Researcher: The target is an HK97 gp10 family phage protein from Lactobacillaceae, possibly one domain of it. Target sequence: MAGFTIDDAEFQAWTDRVNSKIATESVKHGLEVTMQRVKAQSMKAVKSRTPVDTGHLRQTWHADGPFITGTVIAIKLYNNTEYAPFVENGHRTRGGGGWVEGRFMLKDTVVEVEGQMPQLIAPSLERALRGLLD
The starting binder is a 69-residue minibinder. Starting sequence: QKFEAEFGADLDPENPEEIFSVKFDDENPTETKRKNFSEKEKKIVKIAAAIFALESGSKTAKKILKKLL

In silico complex, binder last:
């Protein structure tokens, strides 16, 4: 972009090509597809981090979304098992004399997946933009 | 007593470098670290966010696209 300028006429012609509803829906669709993959990856990652000896907990993860509101696109990852926060954050041993360190399966999953989002989102958006960026 | 996280991306063309927000279902919501986009990825995301905002008629989105192209 350095060393180049677009005059107003060139820019108006380009925005007319992009301003079609088909182009904006193509970008939206690409984001939705990508976030469905993010959702699936999040489920896989959180399940793999959940202790095997709590098989009910591992099987009880749910993911909702993607949700699109304005410029925000999000997913929700949750588990309604009542003891899940104790497995996540740590708890006392059954005899009460010690402490079991937290597993942080949800926290670590979110950190991992958000760190990967640019690599997941950018290629999908590039494909959607291809016909729009002559 | 919800054990959940909501996370994603805010593709706001006016704030393209804002941190993606993470909300745990507790009383003290936590933001994650800023995302590590490469410069190519940042440009692609900014262009897509601006195109995404054109549907609403945003003049800011048009300015951003003109600058990037």
């Amino acid at each position: 972009m350095a060393g180049f300028t677009i005059d107003d006429a060139e820019f108006q012609a380009w925005t007319d090509r992009v301003n079609s509803k088909i182009a904006t829906e193509s970008v939206k669709h690409g984001l939705e597809v990508t976030m469905q993959r993010v959702k699936a990856q999040s489920m896989k990652a959180v399940k793999s981090r959940t202790p095997v000896d709590t098989g009910h907990l591992r099987q009880t993860w749910h993911a909702d979304g993607p949700f699109i509101t304005g410029t925000v696109i999000a997913i929700k990852l949750y588990n309604n098992t009542e003891y899940a926060p104790f497995v996540e954050n740590g708890h006392r041993t059954r005899g009460g004399g010690g402490w079991v360190e937290g597993r942080f399966m949800l926290k670590d999953t979110v950190v991992e997946v958000e760190g990967q989002m640019p690599q997941l989102i950018a290629p999908s958006l590039e494909r959607a933009l291809r016909g729009l960026l002559d | 007593q919800k054990f959940e996280a909501e996370f994603g991306a805010d593709l706001d063309p006016e704030n393209p470098e804002e941190i993606f927000s993470v909300k745990f279902d507790d009383e003290n919501p936590t933001e994650t670290k800023r995302k590590n986009f490469s410069e190519k990825e940042k440009k692609i995301v900014k262009i897509a966010a601006a195109i995404f905002a054109l549907e609403s008629g945003s003049k800011t989105a048009k300015k951003i696209l003109k600058k990037l192209l």
Where does the binder sit?

Modeller: Its first strand, residues 3 to 10, runs along the target strand from Val72 to Asn79, and backbone hydrogen bonds join the two. Binder Phe3 reaches target Trp61, Ala84, Pro85 and Leu106, while Phe7 lies over Ile75, Val110 and Met117. The binder's first helix covers target helices through Ile44, Ile47, Ile51 and Phe52, near Leu125, Leu129 and Lys28. Structures and binding verdicts alike are computed, the verdicts coming from how well the predicted interfaces score, and nothing here is measured.

Researcher: What do Asp12Met, Pro13Ile and Phe24Val do together? All three sit in loops.

Modeller: This mutant is predicted to bind more weakly, so the working design stays as it is. Asp12 and Pro13 start at the margin, near target Thr71, while Phe24 covers Leu106 and Lys107. The mutant's placement is too uncertain to read new contacts, so the contacts cannot explain the drop.

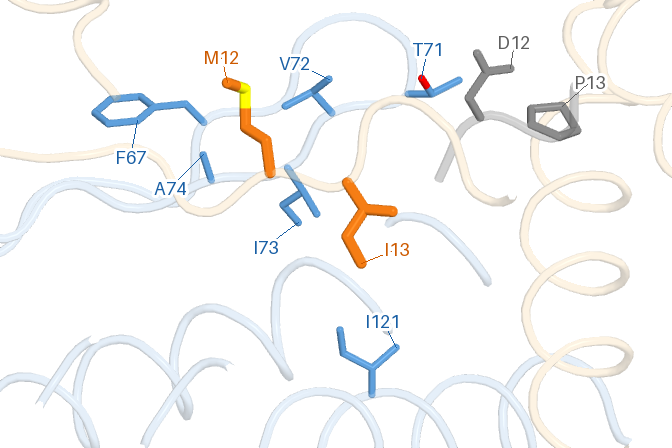
Asp12Met and Pro13Ile (new side chains orange, old gray) laid onto the earlier pose, near target Thr71, Val72 and Ile73 (blue). These views use one predicted model apiece and draw its polar contacts as dashes; the text goes by what most predictions agree on, which may be fewer bonds.

Researcher: And Glu4Met with Asp10Thr, both on the first strand?

Modeller: Predicted affinity is about unchanged, and neither substitution is kept. Met4 still touches target Tyr78 but leaves Lys76, and Thr10 keeps Val72 while losing a hydrogen bond to Thr71. Phe20 gains contact with Glu114 and Met117, which may offset those losses.

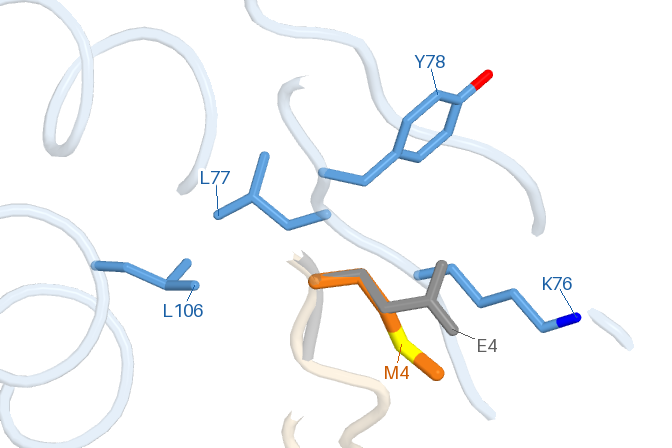
Glu4Met beside target Lys76, Leu77 and Tyr78.

Researcher: Next, Ala9Ile on the first strand and Phe24Tyr in the loop.

Modeller: This pair is predicted to stabilize the complex, and both substitutions enter the working design. Ala9 offers only its backbone bond to target Ile73. Ile9 keeps that bond and also covers Ile73, Met117 and Ile121, a nonpolar patch where a larger nonpolar side chain plausibly helps. Tyr24 stays on Lys107 and trades Leu106 for Val110. The two changes arrive together, so their shares are unknown.

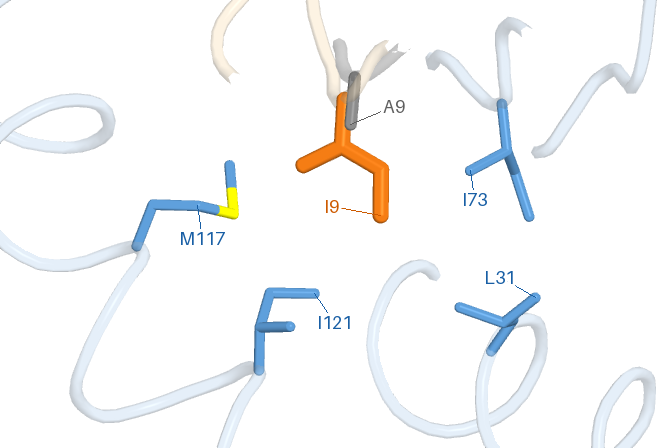
Ala9Ile beside target Leu31, Ile73, Met117 and Ile121.

Researcher: What about Phe3Tyr, Phe20Tyr and Val45Ala, on strand 1, strand 2 and helix 1?

Modeller: The mutant underperforms in silico, and the working design stands. Tyr3 gains a hydrogen bond to target Glu88 but loses contact with Pro85 and Met105. Tyr20 leaves Val110 and Val113 for Pro118, keeping Met117. Residue 45 only grazes Leu125 before and after. One possible reason is the lost nonpolar contact around residue 20, though the trial cannot separate the three.

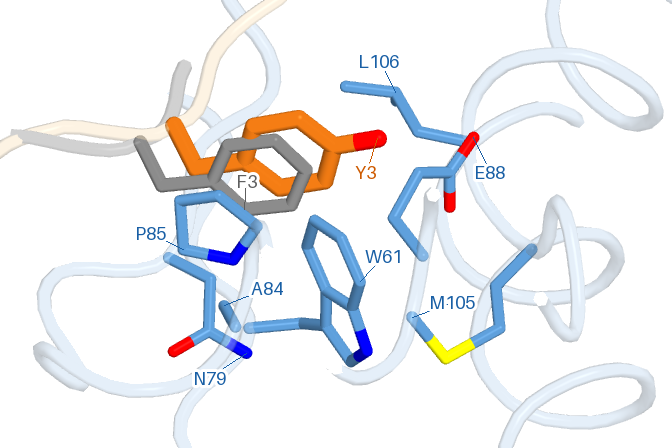
Phe3Tyr, in the mutant with Phe20Tyr and Val45Ala, near target Trp61, Pro85, Glu88 and Leu106.

Researcher: Now Phe3Tyr and Phe20Tyr again, with Glu18Ile on strand 2 and Val45 left alone?

Modeller: Predicted affinity is much higher, and all three substitutions are carried forward. Tyr3 again bonds to target Glu88, this time keeping Pro85. Tyr20 sits on Val110 and Glu114. Glu18 has no steady partner, whereas Ile18 covers Met117, Pro118 and Ile121, so swapping an idle charge for a nonpolar side chain probably contributes. Both tyrosines also appear in the weaker mutant before, so the contrast lies in gaining Ile18, keeping Val45, or both.

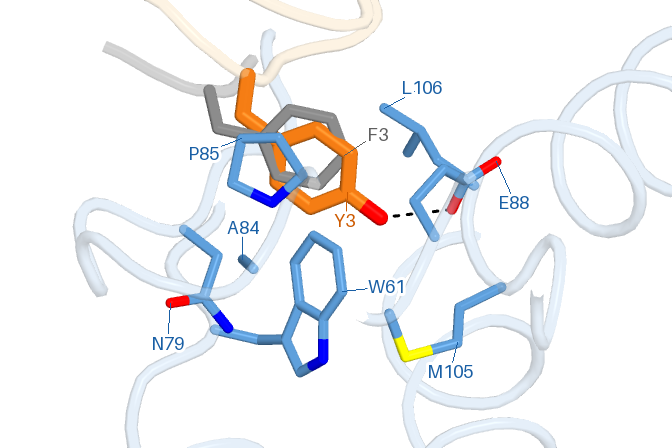
Phe3Tyr, in the mutant with Glu18Ile and Phe20Tyr, near target Trp61, Asn79, Pro85 and Glu88.

Researcher: Gln1Asn and Glu6Lys, at the start of the chain?

Modeller: Together they are predicted to be harmless, with no real gain, so they are not kept. Asn1 adds hydrogen bonds to target Lys76 and Asn80 and stays on Tyr78. Lys6 remains against Lys76, but binder Glu4 loses its salt bridge to that same lysine. Gain and loss may roughly cancel.

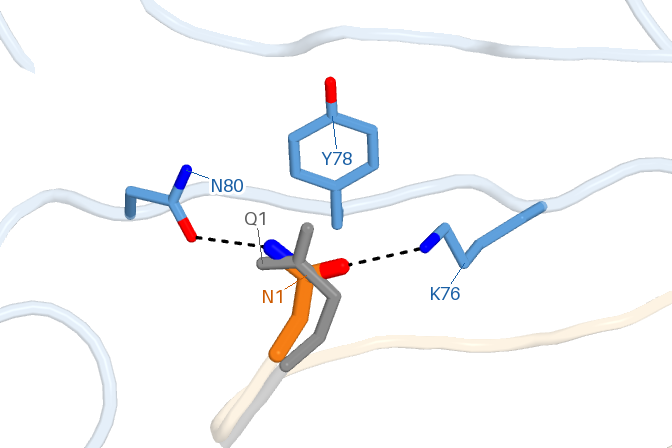
Gln1Asn beside target Lys76, Tyr78 and Asn80.

Researcher: Asp10Gly on strand 1, plus Lys66Arg on helix 2?

Modeller: The complex is predicted to hold about as tightly as before; the working design is unchanged. Gly10 gives up the hydrogen bond to target Thr71 and most contact with Val72, and Arg66 loses its touch on Phe11. Both sites may lie at the edge, where little binding is at stake.

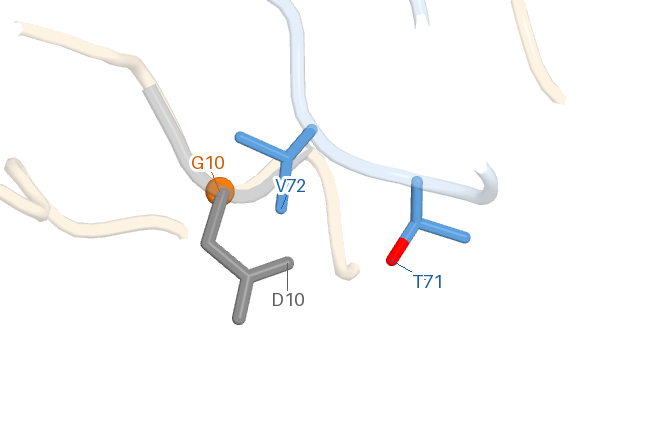
Asp10Gly beside target Thr71 and Val72.

Researcher: Leu11Ser, Phe37Val and Glu41Phe: two loop positions and one on helix 1?

Modeller: This mutant is predicted to be strongly harmful and is dropped. Ser11 bonds to the backbone of target Thr71 but abandons Leu31 and Ile73. Val37 loses Pro118 and Ile121, which Phe41 then takes up in place of Ala122. The likeliest cost is lost nonpolar contact, with no way to say which substitution matters most.

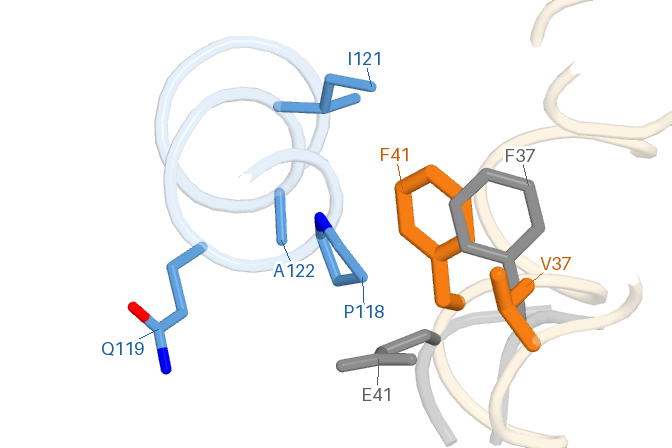
Phe37Val and Glu41Phe near target Pro118, Ile121 and Ala122.

Researcher: Glu6Ile with Asp10Asn, back on strand 1?

Modeller: Neither helpful nor harmful, by prediction, so neither is adopted. Ile6 still rests on target Lys76, and Asn10 keeps both the hydrogen bond to Thr71 and the contact with Val72. Glu4 loses its salt bridge to Lys76, while Gln1 gains a hydrogen bond there, a plausible trade.

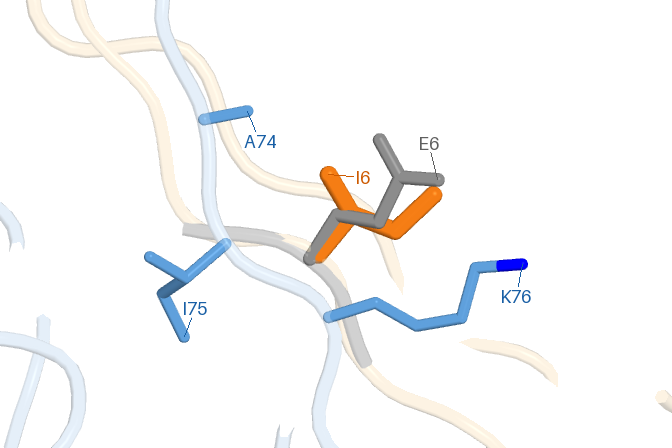
Glu6Ile beside target Ala74, Ile75 and Lys76.

Researcher: Glu6Pro, Phe7Gln and Lys62Arg, the last on helix 2?

Modeller: They are predicted to destabilize the complex severely, and the working design stays. Pro6 nearly loses target Lys76. Gln7 keeps its backbone bond to Ile75 and gains a hydrogen bond to Ser42, but gives up Val113 and Met117. Residue 62 is marginal throughout. A polar side chain in a nonpolar pocket is a likely part of the problem, though Pro6 may share it.

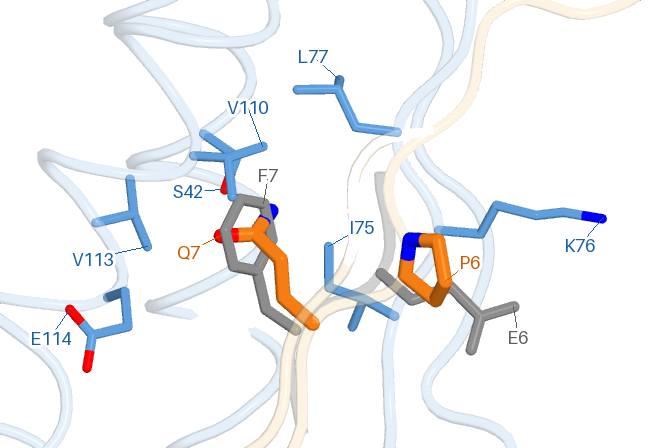
Glu6Pro and Phe7Gln near target Ser42, Lys76, Val110 and Val113.

Researcher: Ile51Leu and Phe52Tyr on helix 1, with Leu69Met at the chain's end?

Modeller: Predicted affinity barely moves, and none of the three is retained. Leu51 keeps target Val27 and picks up Trp14 while losing Ala23, Thr24 and Leu132. Tyr52 holds Lys28 and Leu31 just as Phe52 does. Met69 gains Phe4, Ile6, Phe11 and Trp14. The similar size and character of these side chains may explain the tolerance.

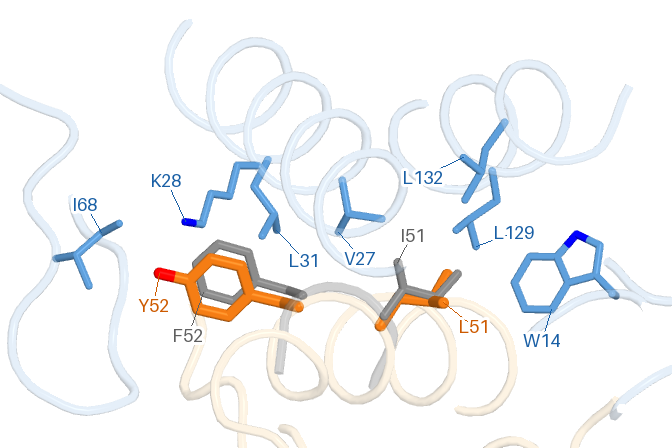
Ile51Leu and Phe52Tyr near target Trp14, Val27, Lys28 and Leu31.

Researcher: Tyr3Leu, Gly8Val and Leu11Trp?

Modeller: The mutant is predicted to bind more weakly, so the working design holds. Leu3 keeps target Trp61, Ala84 and Leu106 but loses Pro85 and the hydrogen bond to Glu88. Val8 stays marginal. Trp11 keeps Leu31 and Ile73 and adds Thr71 and Val72. Losing the aromatic ring at residue 3 may hurt, but the other two changes cannot be cleared.

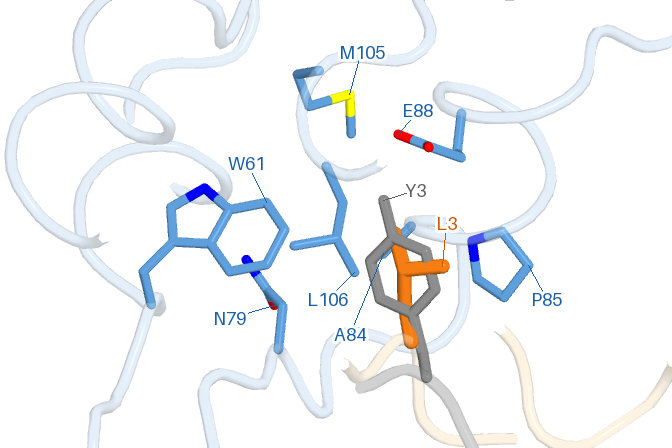
Tyr3Leu near target Trp61, Pro85, Glu88 and Leu106.

Researcher: Tyr3Phe alongside Ala5Val?

Modeller: In silico it performs on a par with the working design, which is kept. Phe3 loses the hydrogen bond to target Glu88 but holds Trp61, Pro85 and Leu106 and regains Met105. Val5 keeps its backbone bond to Leu77 and adds side-chain contact with Leu77 and Val110. That extra nonpolar contact may compensate for the lost bond, or the bond may matter little.

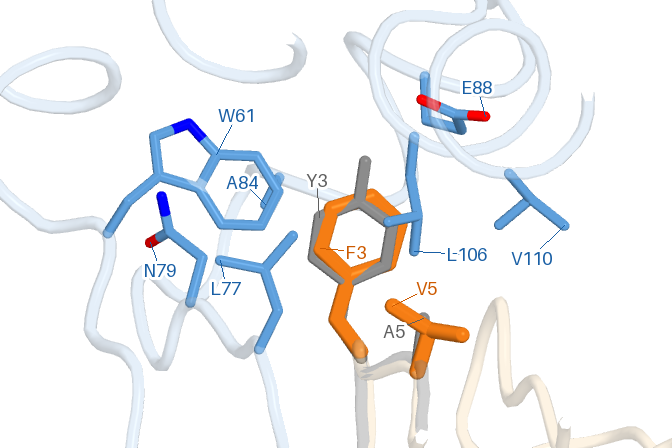
Tyr3Phe and Ala5Val near target Trp61, Leu77, Glu88 and Val110.

Researcher: Gly8Gln on strand 1 and Leu54Met on helix 1?

Modeller: Predicted affinity is lower, and both are discarded. Gln8 gains target Val72 and Ala74, yet neighboring Phe7 loses Ser42 and Ile9 loses its side-chain contact with Ile73. Residue 54 stays marginal. A bulky side chain in place of glycine possibly disturbs its neighbors.

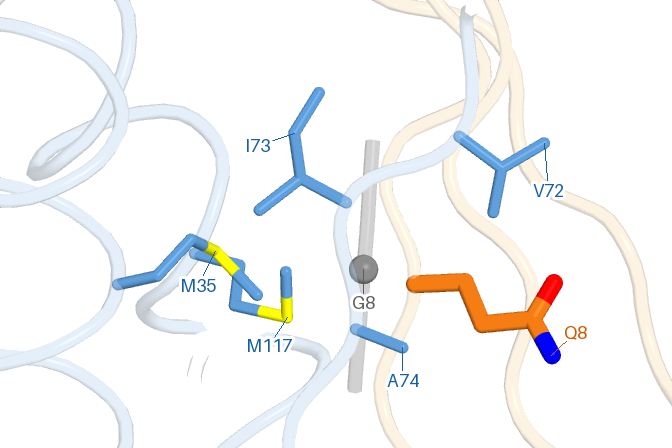
Gly8Gln near target Met35, Val72, Ile73 and Ala74.

Researcher: Tyr3Glu and Ile9Lys, which put charges on strand 1?

Modeller: This mutant is predicted to bind far more weakly, and the working design stays. No reliable placement emerges, so there are no new contacts to compare. In the working design, Tyr3 lies among target Trp61, Pro85 and Glu88, and Ile9 among Met35, Ile73 and Ile121. Charged side chains probably suit such largely nonpolar surroundings poorly.

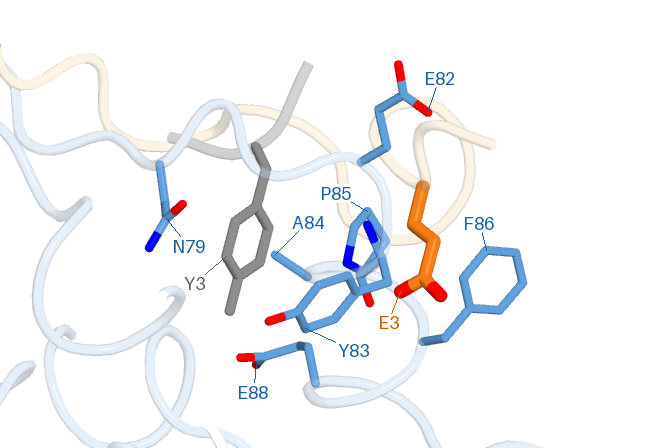
Tyr3Glu, laid onto the earlier pose, near target Asn79, Ala84, Pro85 and Glu88.

Researcher: Ala5Val again, now with Pro29Glu in a loop and Glu55Ala on helix 1?

Modeller: The set is predicted to be harmless but no improvement, so it is not carried forward. Val5 again adds target Leu77 and Val110. Residue 29 has no steady partner either way, and Ala55 still touches Thr24. The backbone of Tyr24 gains a hydrogen bond to Asn89, while Val22 loses Leu106. Small gains and losses may balance.

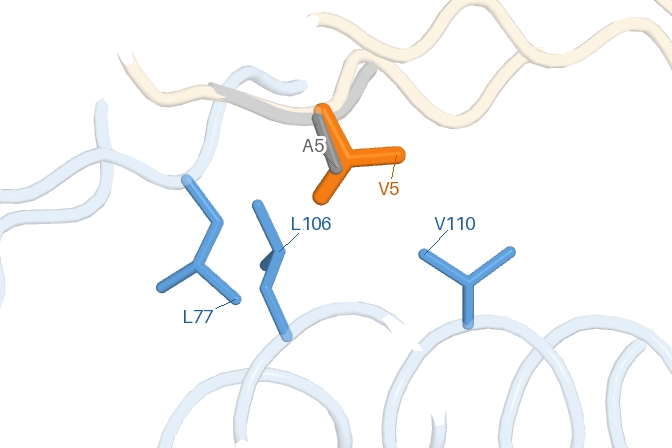
Ala5Val beside target Leu77, Leu106 and Val110.

Researcher: Ala5Val with Ile9Leu and Ile44Ala?

Modeller: Predicted binding is again much the same, and the working design is unaltered. Leu9 keeps its backbone bond and side-chain contact with target Ile73 but loses Met35 and Ile121. Ala44 drops Leu125 and keeps Glu126. Val5 makes its usual added contacts, which may make up for those losses.

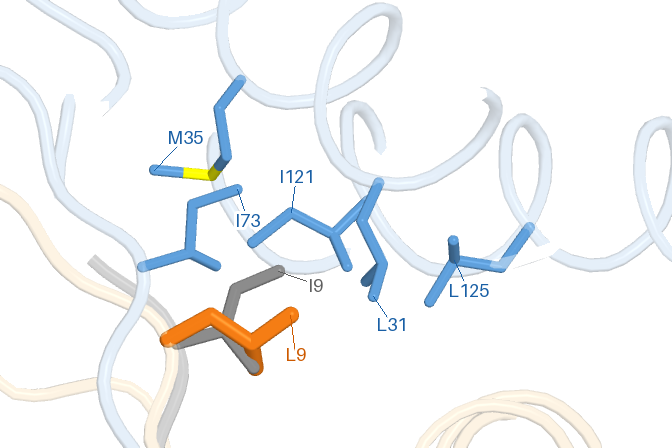
Ile9Leu near target Met35, Ile73 and Ile121.

Researcher: Ile47Val, Ala48Gln and Phe52Val, all on helix 1?

Modeller: They are predicted to be very harmful together, and none is kept. Val47 still touches target Leu129. Gln48 bonds to the backbone of Leu125 but loses Leu129, and Val52 keeps Lys28 but loses Leu31. Elsewhere, Lys35 loses its salt bridge to Glu114. Reduced nonpolar cover on the helices is a plausible cause, with the blame unassigned.

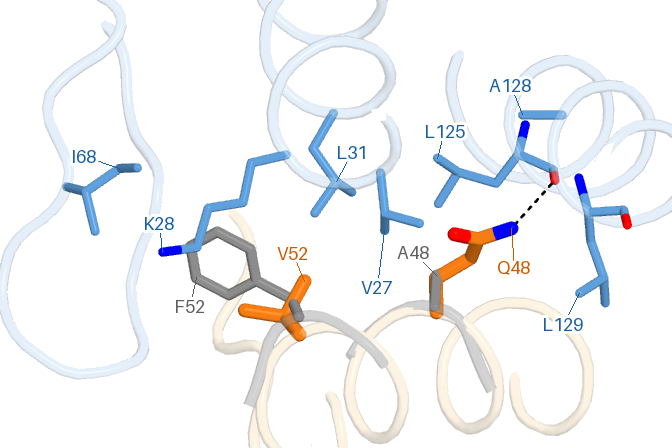
Ala48Gln and Phe52Val near target Lys28, Leu31, Leu125 and Leu129.

Researcher: Which design stands at the end?

Modeller: The one carrying Phe3Tyr, Ala9Ile, Glu18Ile, Phe20Tyr and Phe24Tyr. It is predicted to bind far more tightly than the starting design, and its modelled interface is confident. Final sequence: QKYEAEFGIDLDPENPEIIYSVKYDDENPTETKRKNFSEKEKKIVKIAAAIFALESGSKTAKKILKKLL

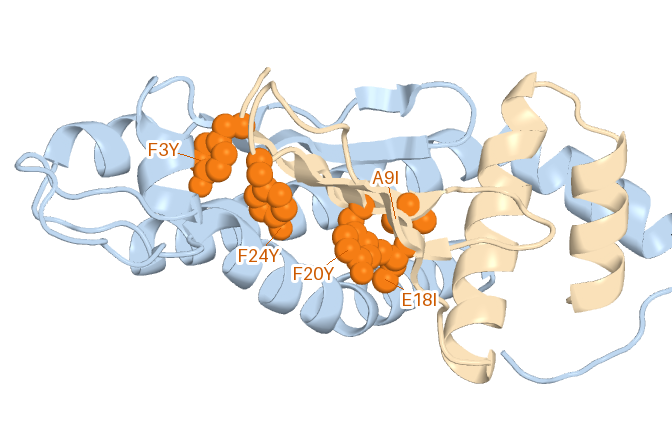
The whole final complex, target pale blue and binder pale orange, with the changed side chains as orange spheres.

Researcher: What does this target want from a binder?

Modeller: The predictions favor a first strand that pairs with target residues 71 to 79 and points nonpolar side chains at the surface beside it. Residue 3 suits an aromatic: Phe and Tyr both serve, while Leu and Glu appear only in weaker mutants. Residue 7 favors Phe over the pocket of Ile75, Val110 and Met117. Residue 9 favors Ile, tolerates Leu, and seems a poor place for a charge. Residue 5 accepts Ala or Val. Glycine looks safest at 8, and Leu at 11, though their replacements were always tested in company.

On strand 2, Ile18 facing Met117, Pro118 and Ile121 is a promising feature. On helix 1, nonpolar side chains should cover Leu125, Leu129 and Leu31; residue 52 takes Phe or Tyr, while Val appears only in a much weaker mutant. Residues 1, 6 and 10 are more forgiving, although Pro6 belongs to a failing set. What to avoid, then, is polar or charged side chains facing the nonpolar patches, and trimming the large side chains that fill them. Because most substitutions came in groups, these are leanings from predictions, and whether any of these designs really binds remains unknown.